Biochemist: A loop phenylalanine on our target, yeast protein LST7, sits where the heavy and light chains of an antibody Fv meet.

The target is: MSSTVISLAHFCDKHGPRIISVTQSAEKGTLGEELLVPDYPTESYCESCLLQFPEESTRSMRCFIEDVPFITTQYSSIRYQLLNSIIKRAFSEETMIYDNMPFIFFDDLRGLNLVIGFKLYDENARGNERRYCFILTVDSRSHDDSMKMLSEHWNFIIGGFDKMIAYIKNIHKSEFLGKNKTVENNLETLNNNAFIGSYLRANKSKFGRNLVSLTDDKFLFVRIHKWNSFLLHTVMNENKLP

The starting Fv is: VH: QITLKESGPTLVKPTQTLTLTCTFSGFSLQTSGVAVSWIRQPPGKALEWLALIYWEDTTRNNPSLKSRLTVTKDTSKNQVVLTMTNMDPVDTATYYCARLDDFTYFDYWGQGTLVTVSS VL: DIQMTQSPSSLSTSVGDRVTITCRASQGIRSYLAWYQQKPGKAPKLLIYQASSLQSGVASRFSGSGSGTDFTFTISSLQPEDVATYFCQQFYQYPRTFGQGTKLEIK

The two are predicted to dock like this:
């Protein structure tokens, strides 16, 4: 199993810090479901916490880069407690400003972690914002080896996370502007009372929304899986860097 | 290099069952989001999607053909098999297999095989 | 099912001309549309995915645009090897559906 993983996490209004997806390398023949917690209680998850692929029955993805399999799942049964500890530390960090500024933390329990936080507007969320982060975790016994790996790939990792965050923000902005344009057109065509009544009913809905809903991109987690797999492969394959 | 190739009978009689095999190379049905799909094109007409089978054995069939279609795979042989029951002359078409990637569109196609249904 | 309607059904133009083909979906499909080229006697070839992204190895004279229900495929300067039938295809939902095709010929 790889000592390096990439996670996407958020701060859920109902559940606090939650992992949305974990991407890691695996041995040949590993099936995605083998990395899931078998008895995961789905009743404790809200819509905003879920990893959602284009087929509703799909709970994991696997791809191959130079014959190395990479798997994305909502959890890792092997690393569940570690990753939960990491995201609790990440979202409690007072210096995280959720504006693409990276920070790192290291300890013997959690290893070396590089975190980049970001925010998306959501009128259904507390404070009209949802907080997210991407985390690169290096679970190595040697602090010096972990820091060396990170320093050699710093610009690549940061650039990679920034590109995915920029993509998510851009398609989220496009979805938000599309909804606002529809509201403007409705105002031009509707009397005040009907619009006010419809608007109030929409505001009563407090359903959490996942990233697919916020971006209206049903392939979003497929893109995240492939991008994170690429980043991991490059970082783990030190001898092939230019 | 990704390739797909269709094989099977080129002539069937009405009411018979058609069985076509897609043999592929250069990719694996172990990659998530990948499927092998069957698409047909009647002479001079539009393409019609028939069915697919995903890497994890989930299948999708065109509802206009109901239960006439069965798709199976043999991962050890890199093969996907279409079975279509109760053939009729209106089913005369060129049958293609194609790769669907990332749950999306068909990026690689076989050359197709013409199947004629007549007495 | 989502119907895909192409226009025109056939088109005859000169080498060097700009070619425009349109595709309309019967409901909104966002940008989940692909364009294919099919030469006589051959299988379709993917040219454009996600409405506007050029597939690797495809000449830059091909382009696509649009979202929602209305989509456009363009060849900026027609070449002799572009004689083919062109199809759009939605991948927004199942069943996947294709346009009826536009046959492109050179005068």
């Amino acid at each position: 199993m790889s000592s390096t993983v990439i996670s996407l996490a958020h701060f859920c209004d109902k559940h606090g810090p939650r992992i949305i997806s974990v991407t890691q390398s695996a041995e040949k023949g590993t099936l995605g479901e083998e990395l899931l917690v078998p008895d995961y209680p789905t009743e404790s998850y809200c819509e905003s916490c879920l990893l959602q692929f284009p087929e509703e029955s799909t709970r994991s993805m696997r791809c191959f880069i130079e014959d190395v399999p990479f798997i994305t799942t909502q959890y890792s049964s092997i690393r569940y407690q570690l990753l939960n500890s990491i995201i609790k530390r990440a979202f409690s960090e007072e210096t995280m400003i959720y504006d693409n500024m990276p920070f790192i933390f290291f300890d013997d329990l959690r290893g070396l972690n590089l975190v980049i936080g970001f925010k998306l507007y959501d009128e259904n969320a507390r404070g009209n914002e949802r907080r997210y982060c991407f985390i690169l975790t290096v679970d190595s016994r040697s602090h010096d080896d972990s820091m060396k790996m990170l320093s050699e790939h710093w610009n690549f990792i940061i650039g990679g996370f920034d590109k995915m965050i920029a993509y998510i923000k851009n398609i989220h902005k496009s979805e938000f502007l599309g909804k606002n344009k529809t509201v403007e057109n409705n105002l031009e065509t509707l009397n005040n009372n009907a619009f006010i009544g419809s608007y109030l009913r929409a505001n009563k809905s407090k359903f959490g929304r996942n990233l697919v809903s916020l971006t209206d991109d049903k392939f979003l987690f497929v893109r995240i899986h492939k991008w994170n797999s690429f980043l991991l492969h490059t970082v783990m394959n030190e001898n092939k860097l230019p | 290099q990704i390739t797909l190739k269709e094989s099977g009978p080129t002539l069937v009689k009405p009411t018979q069952t058609l069985t076509l095999t897609c043999t592929f190379s250069g990719f694996s049905l172990q990659t998530s989001g990948v499927a092998v799909s069957w698409i047909r094109q009647p002479p001079g007409k539009a393409l019609e999607w028939l069915a697919l089978i995903y890497w994890e054995d989930t299948t999708r069939n065109n509802p206009s053909l109901k239960s006439r279609l069965t798709v199976t795979k043999d991962t050890s042989k890199n093969q996907v098999v279409l079975t279509m029951t109760n053939m009729d002359p209106v089913d005369t078409a060129t049958y293609y297999c194609a790769r669907l990637d990332d749950f999306t569109y068909f990026d690689y196609w076989g050359q197709g095989t013409l199947v004629t249904v007549s007495s | 099912d989502i119907q895909m309607t192409q226009s025109p059904s056939s088109l005859s133009t000169s080498v060097g001309d700009r070619v425009t083909i349109t595709c309309r979906a019967s409901q909104g499909i966002r940008s989940y549309l692909a364009w294919y080229q099919q030469k006589p006697g051959k299988a379709p070839k993917l040219l454009i995915y996600q409405a506007s992204s050029l597939q690797s190895g495809v000449a830059s004279r091909f382009s696509g645009s649009g979202s929602g229900t209305d989509f456009t495929f363009t060849i900026s300067s027609l070449q002799p090897e572009d004689v083919a039938t062109y199809f759009c295809q939605q991948f927004y939902q199942y069943p996947r559906t294709f346009g009826q095709g536009t046959k492109l010929e050179i005068k």

What surrounds that ring?

Structural biologist: Target F219 lies against heavy F103 and T104 and light Y32 and F91, numbering sequentially along each chain. Every structure and binding outcome here is predicted rather than measured.

Biochemist: With the start as our reference, what does heavy T31Y/R60K do?

Structural biologist: Predicted affinity decreases sharply. Heavy T31 rests against target C63 and heavy R60 forms a salt bridge with target E55, but the variant has no reliable pose. Tyrosine may be too bulky, or lysine may miss arginine's geometry.

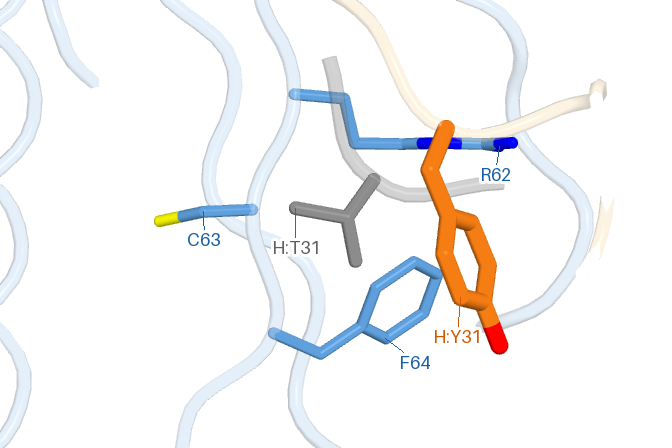
Heavy T31Y beside target R62, C63 and F64, with the old side chain gray, the new one orange and target residues blue. Throughout, dashed lines are the polar contacts of just the one model drawn; the discussion ignores those that don't recur across predictions.

Biochemist: And heavy D102M/F103W with light R30N?

Structural biologist: It ranks far worse and cannot be placed confidently. The mutations remove salt bridges from heavy D102 to target K226 and from light R30 to target E175 and D216, while enlarging the central ring at heavy 103. Their effects are not separable.

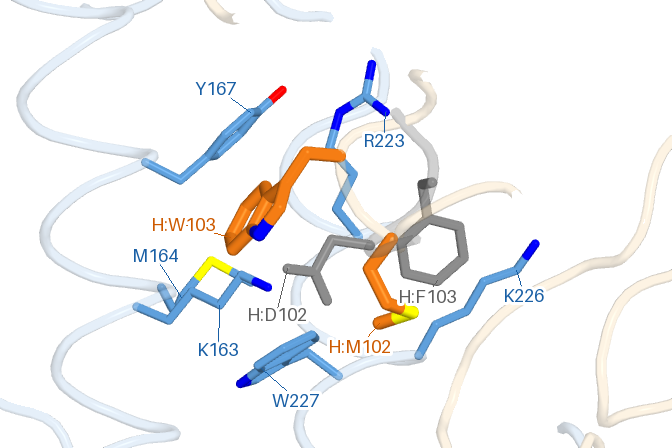
Heavy D102M/F103W near target Y167, R223, K226 and W227, with the old binder overlaid on the new pose.

Biochemist: What about heavy Q30R/F103Y with light R30N?

Structural biologist: This is a better predicted binder and becomes the reference. Heavy R30 keeps the backbone hydrogen bond to target R62 and the contact with F64, adding target L31. Heavy Y103 lies where phenylalanine did, against target P54, E55, M61, F219 and V222. Light N30 trades salt bridges for hydrogen bonds to target D216's backbone and side chain, which may suit a short amide. No mutation earns the credit alone.

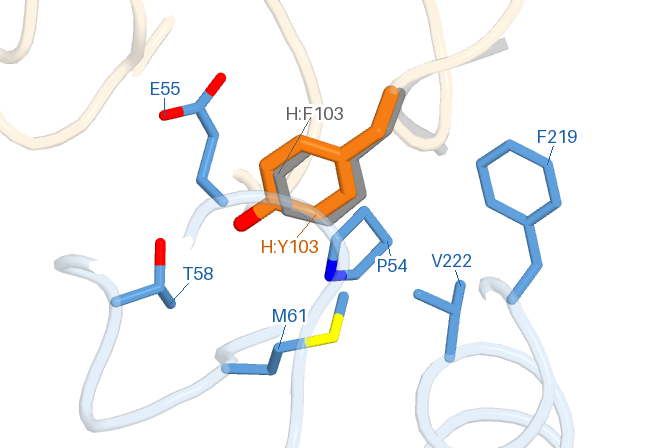
Heavy F103Y among target P54, E55, M61, F219 and V222.

Biochemist: How does heavy R30Q/S32A with light N30R fare?

Structural biologist: It is far inferior by the score, with no dependable pose. Besides reverting position 30 in both chains, it removes heavy S32's hydroxyl, which hydrogen-bonds to the backbone of target R62. That bond may help align CDR-H1.

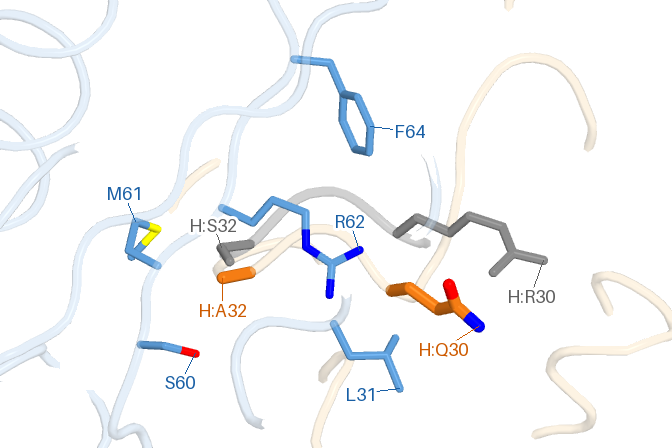
Heavy R30Q/S32A beside target L31, M61, R62 and F64.

Biochemist: And heavy R30Q/Y103H with light N30R?

Structural biologist: Predicted affinity decreases steeply, and placement is uncertain. The same reversions now accompany a smaller, more polar ring, which may cover target M61, F219 and V222 less well.

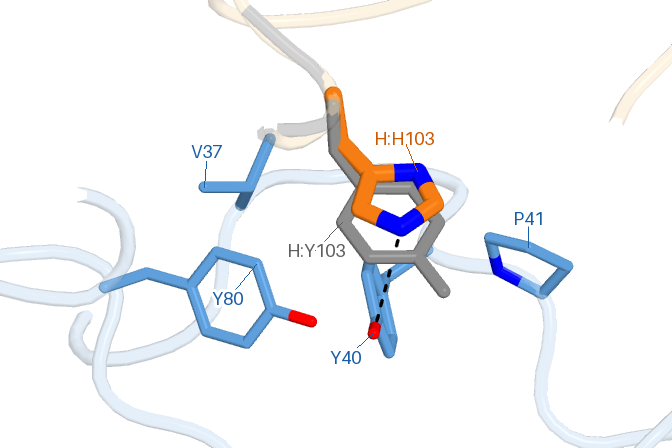
Heavy Y103H near target V37, Y40, P41 and Y80, with the old binder overlaid on the new pose.

Biochemist: What happens with heavy R30Q and light F91W?

Structural biologist: That variant is a much poorer predicted binder, without a trustworthy pose. Light F91 touches target F219, where tryptophan could crowd its neighbors, though the heavy mutation may contribute.

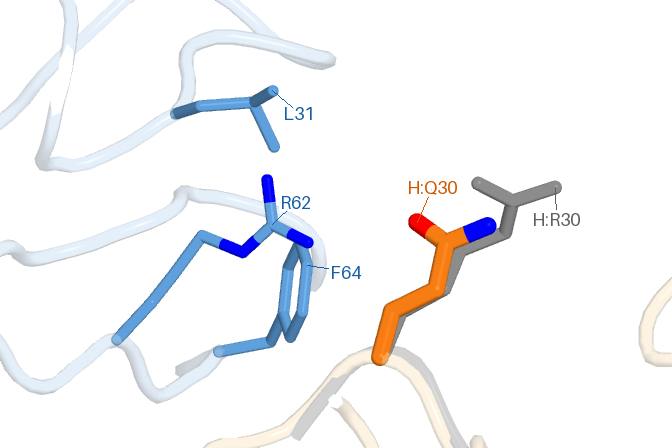
Heavy R30Q beside target L31, R62 and F64.

Biochemist: And heavy R30Q with light N30V?

Structural biologist: It ranks far worse, and its contacts are unresolved. Valine cannot reproduce asparagine's side-chain hydrogen bonds to target D216. However, this and the preceding three variants share heavy R30Q, so the cause is ambiguous.

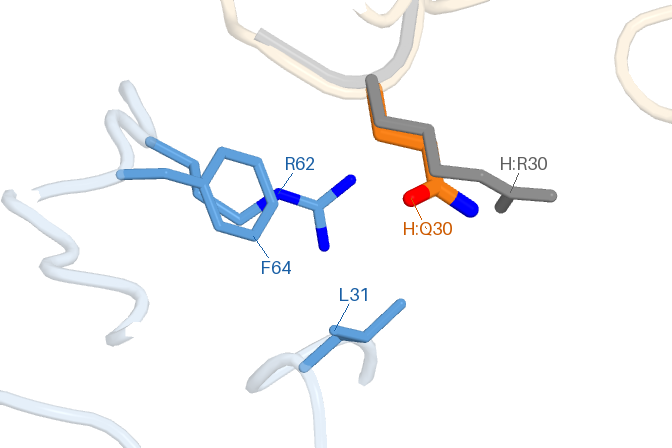
Heavy R30Q with target L31, R62 and F64.

Biochemist: What does heavy T58K do alone?

Structural biologist: Predicted affinity increases, making this the reference. Heavy T58 hydrogen-bonds to target S57, whereas lysine lies against target E55, plausibly favored by the opposite charge. Nearby, heavy W55 gains contact with target R62, heavy Y54 loses its packing against target E55, and heavy E56 loses a hydrogen bond to target T58.

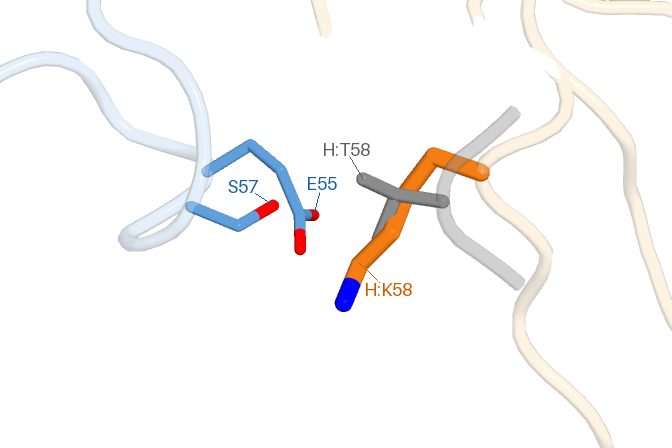
Heavy T58K beside target E55 and S57.

Biochemist: And heavy R30Q by itself?

Structural biologist: The ranking is essentially unchanged, so arginine stays. Glutamine gives up a salt bridge to target D67 but retains the R62 and F64 contacts, adding packing against target L31 and a hydrogen bond to R62. This suggests the accompanying mutations drove the earlier losses, although those variants lacked heavy K58.

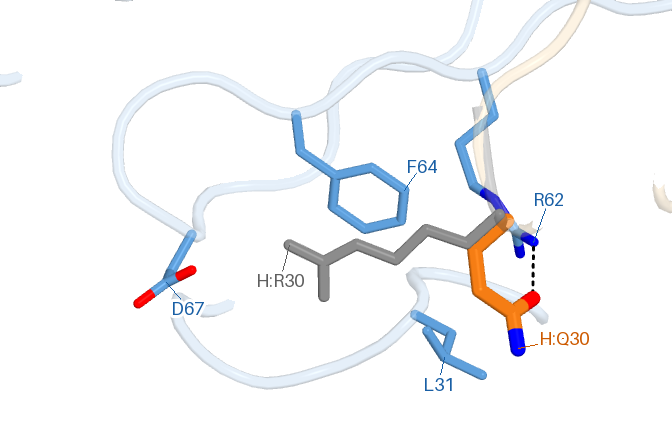
Heavy R30Q among target L31, R62, F64 and D67.

Biochemist: How about light Q50D?

Structural biologist: Predicted affinity is about level, and the reference stands. Light Q50 hydrogen-bonds to target R223, while aspartate makes no consistent target contact. Its charge is complementary, but it may be too short.

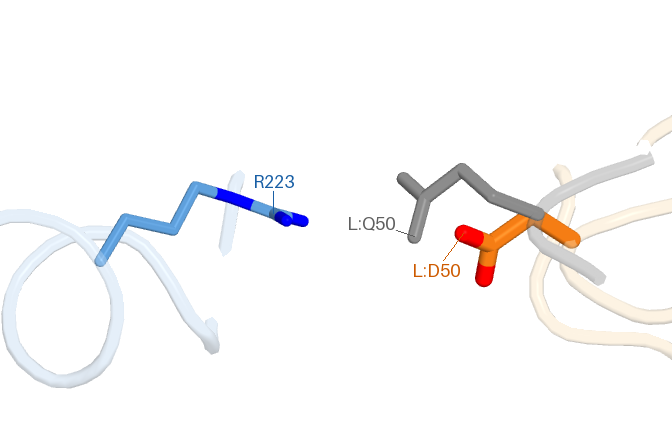
Light Q50D near target R223.

Biochemist: What comes of heavy Y103T?

Structural biologist: It is far inferior by the score. In the reference, tyrosine spans target P54, E55, M61 and V222; with threonine, no convincing pose emerges. As this mutation stands alone, it suggests the largely nonpolar patch needs a large side chain covering it.

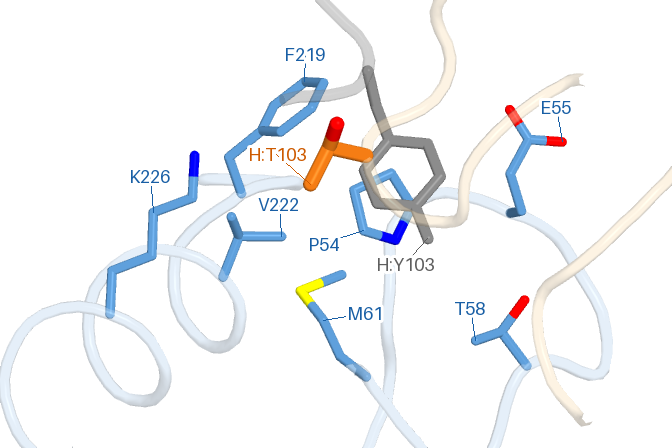
Heavy Y103T among target P54, E55, M61, F219 and V222.

Biochemist: And light Q50E?

Structural biologist: It ranks better and becomes the reference. The hydrogen bond to target R223 becomes a salt bridge. Glutamate combines glutamine's length with aspartate's charge, and apparently the gain needs both. Heavy Y54 also regains contact with target E55, but it does so with light Q50D too.

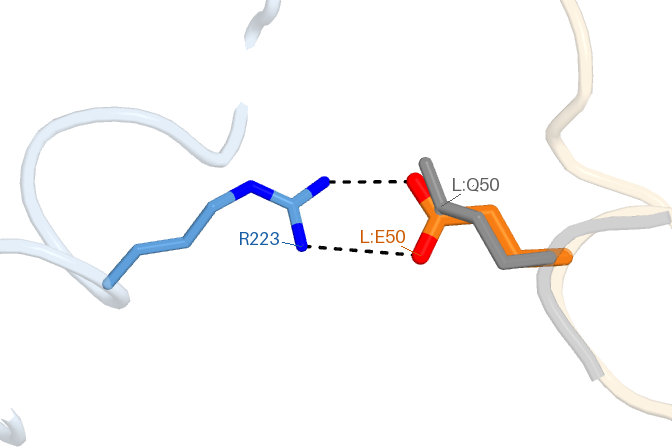
Light Q50E near target R223.

Biochemist: What about heavy D102Y with light Y32K?

Structural biologist: Predicted affinity decreases greatly, leaving no reliable pose. Heavy 102 loses the acid that pairs with target K226. Light 32 loses a tyrosine that lies against target K218 and F219 and hydrogen-bonds to the K218 backbone, and lysine there could be repelled. Either change might be responsible.

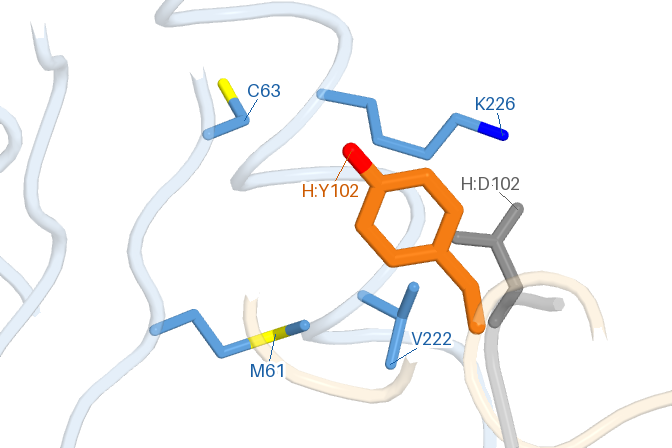
Heavy D102Y near target M61, C63, V222 and K226.

Biochemist: And light E50A/F91V?

Structural biologist: This is a much poorer predicted binder, with uncertain placement. Alanine cannot pair with target R223, and valine offers target F219 less surface than phenylalanine does. Both losses may matter.

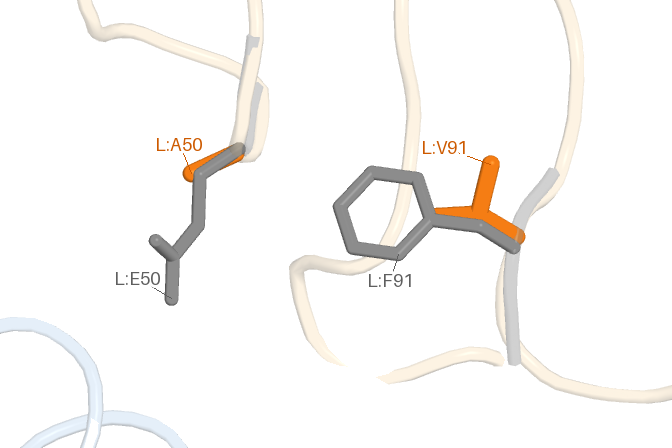
Light E50A/F91V, with the old binder overlaid on the new pose and no target residue close enough to draw.

Biochemist: Which variant is best overall?

Structural biologist: The one carrying heavy Q30R/T58K/F103Y and light R30N/Q50E, which ranks far better than the start and has a confidently predicted interface.

Its sequence is: VH: QITLKESGPTLVKPTQTLTLTCTFSGFSLRTSGVAVSWIRQPPGKALEWLALIYWEDKTRNNPSLKSRLTVTKDTSKNQVVLTMTNMDPVDTATYYCARLDDYTYFDYWGQGTLVTVSS VL: DIQMTQSPSSLSTSVGDRVTITCRASQGINSYLAWYQQKPGKAPKLLIYEASSLQSGVASRFSGSGSGTDFTFTISSLQPEDVATYFCQQFYQYPRTFGQGTKLEIK

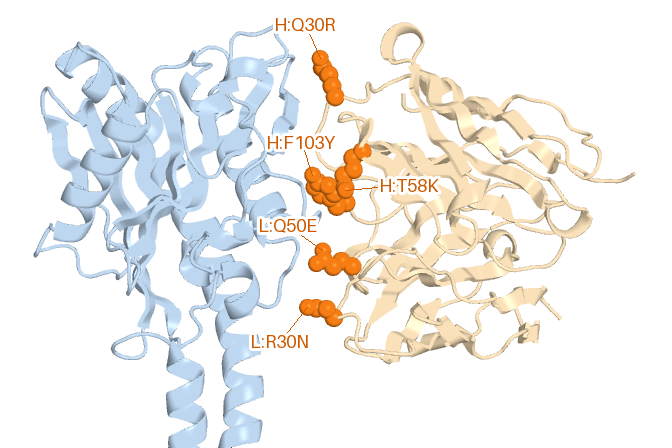
The final complex, with the target pale blue, the binder pale orange and side chains differing from the start as orange spheres.

Biochemist: So what does this target want from a binder?

Structural biologist: The predictions favor an aromatic center: tyrosine at heavy 103 over target M61, F219 and V222, with light Y32 and F91 also against F219. Around it, they favor complementary charges with enough reach: light E50 for target R223, heavy D102 for target K226, and heavy K58 and R60, both salt-bridged to target E55 in the final model. Small polar side chains, heavy S32 and light N30, supply hydrogen bonds to target R62 and D216, respectively. Heavy 30 accepts arginine or glutamine, at least alongside heavy K58.

The predictions argue against shrinking heavy 103 to threonine and show no gain from aspartate at light 50. They also disfavor resizing light F91, replacing light Y32 or removing heavy D102's charge, though that evidence comes only from combined mutations.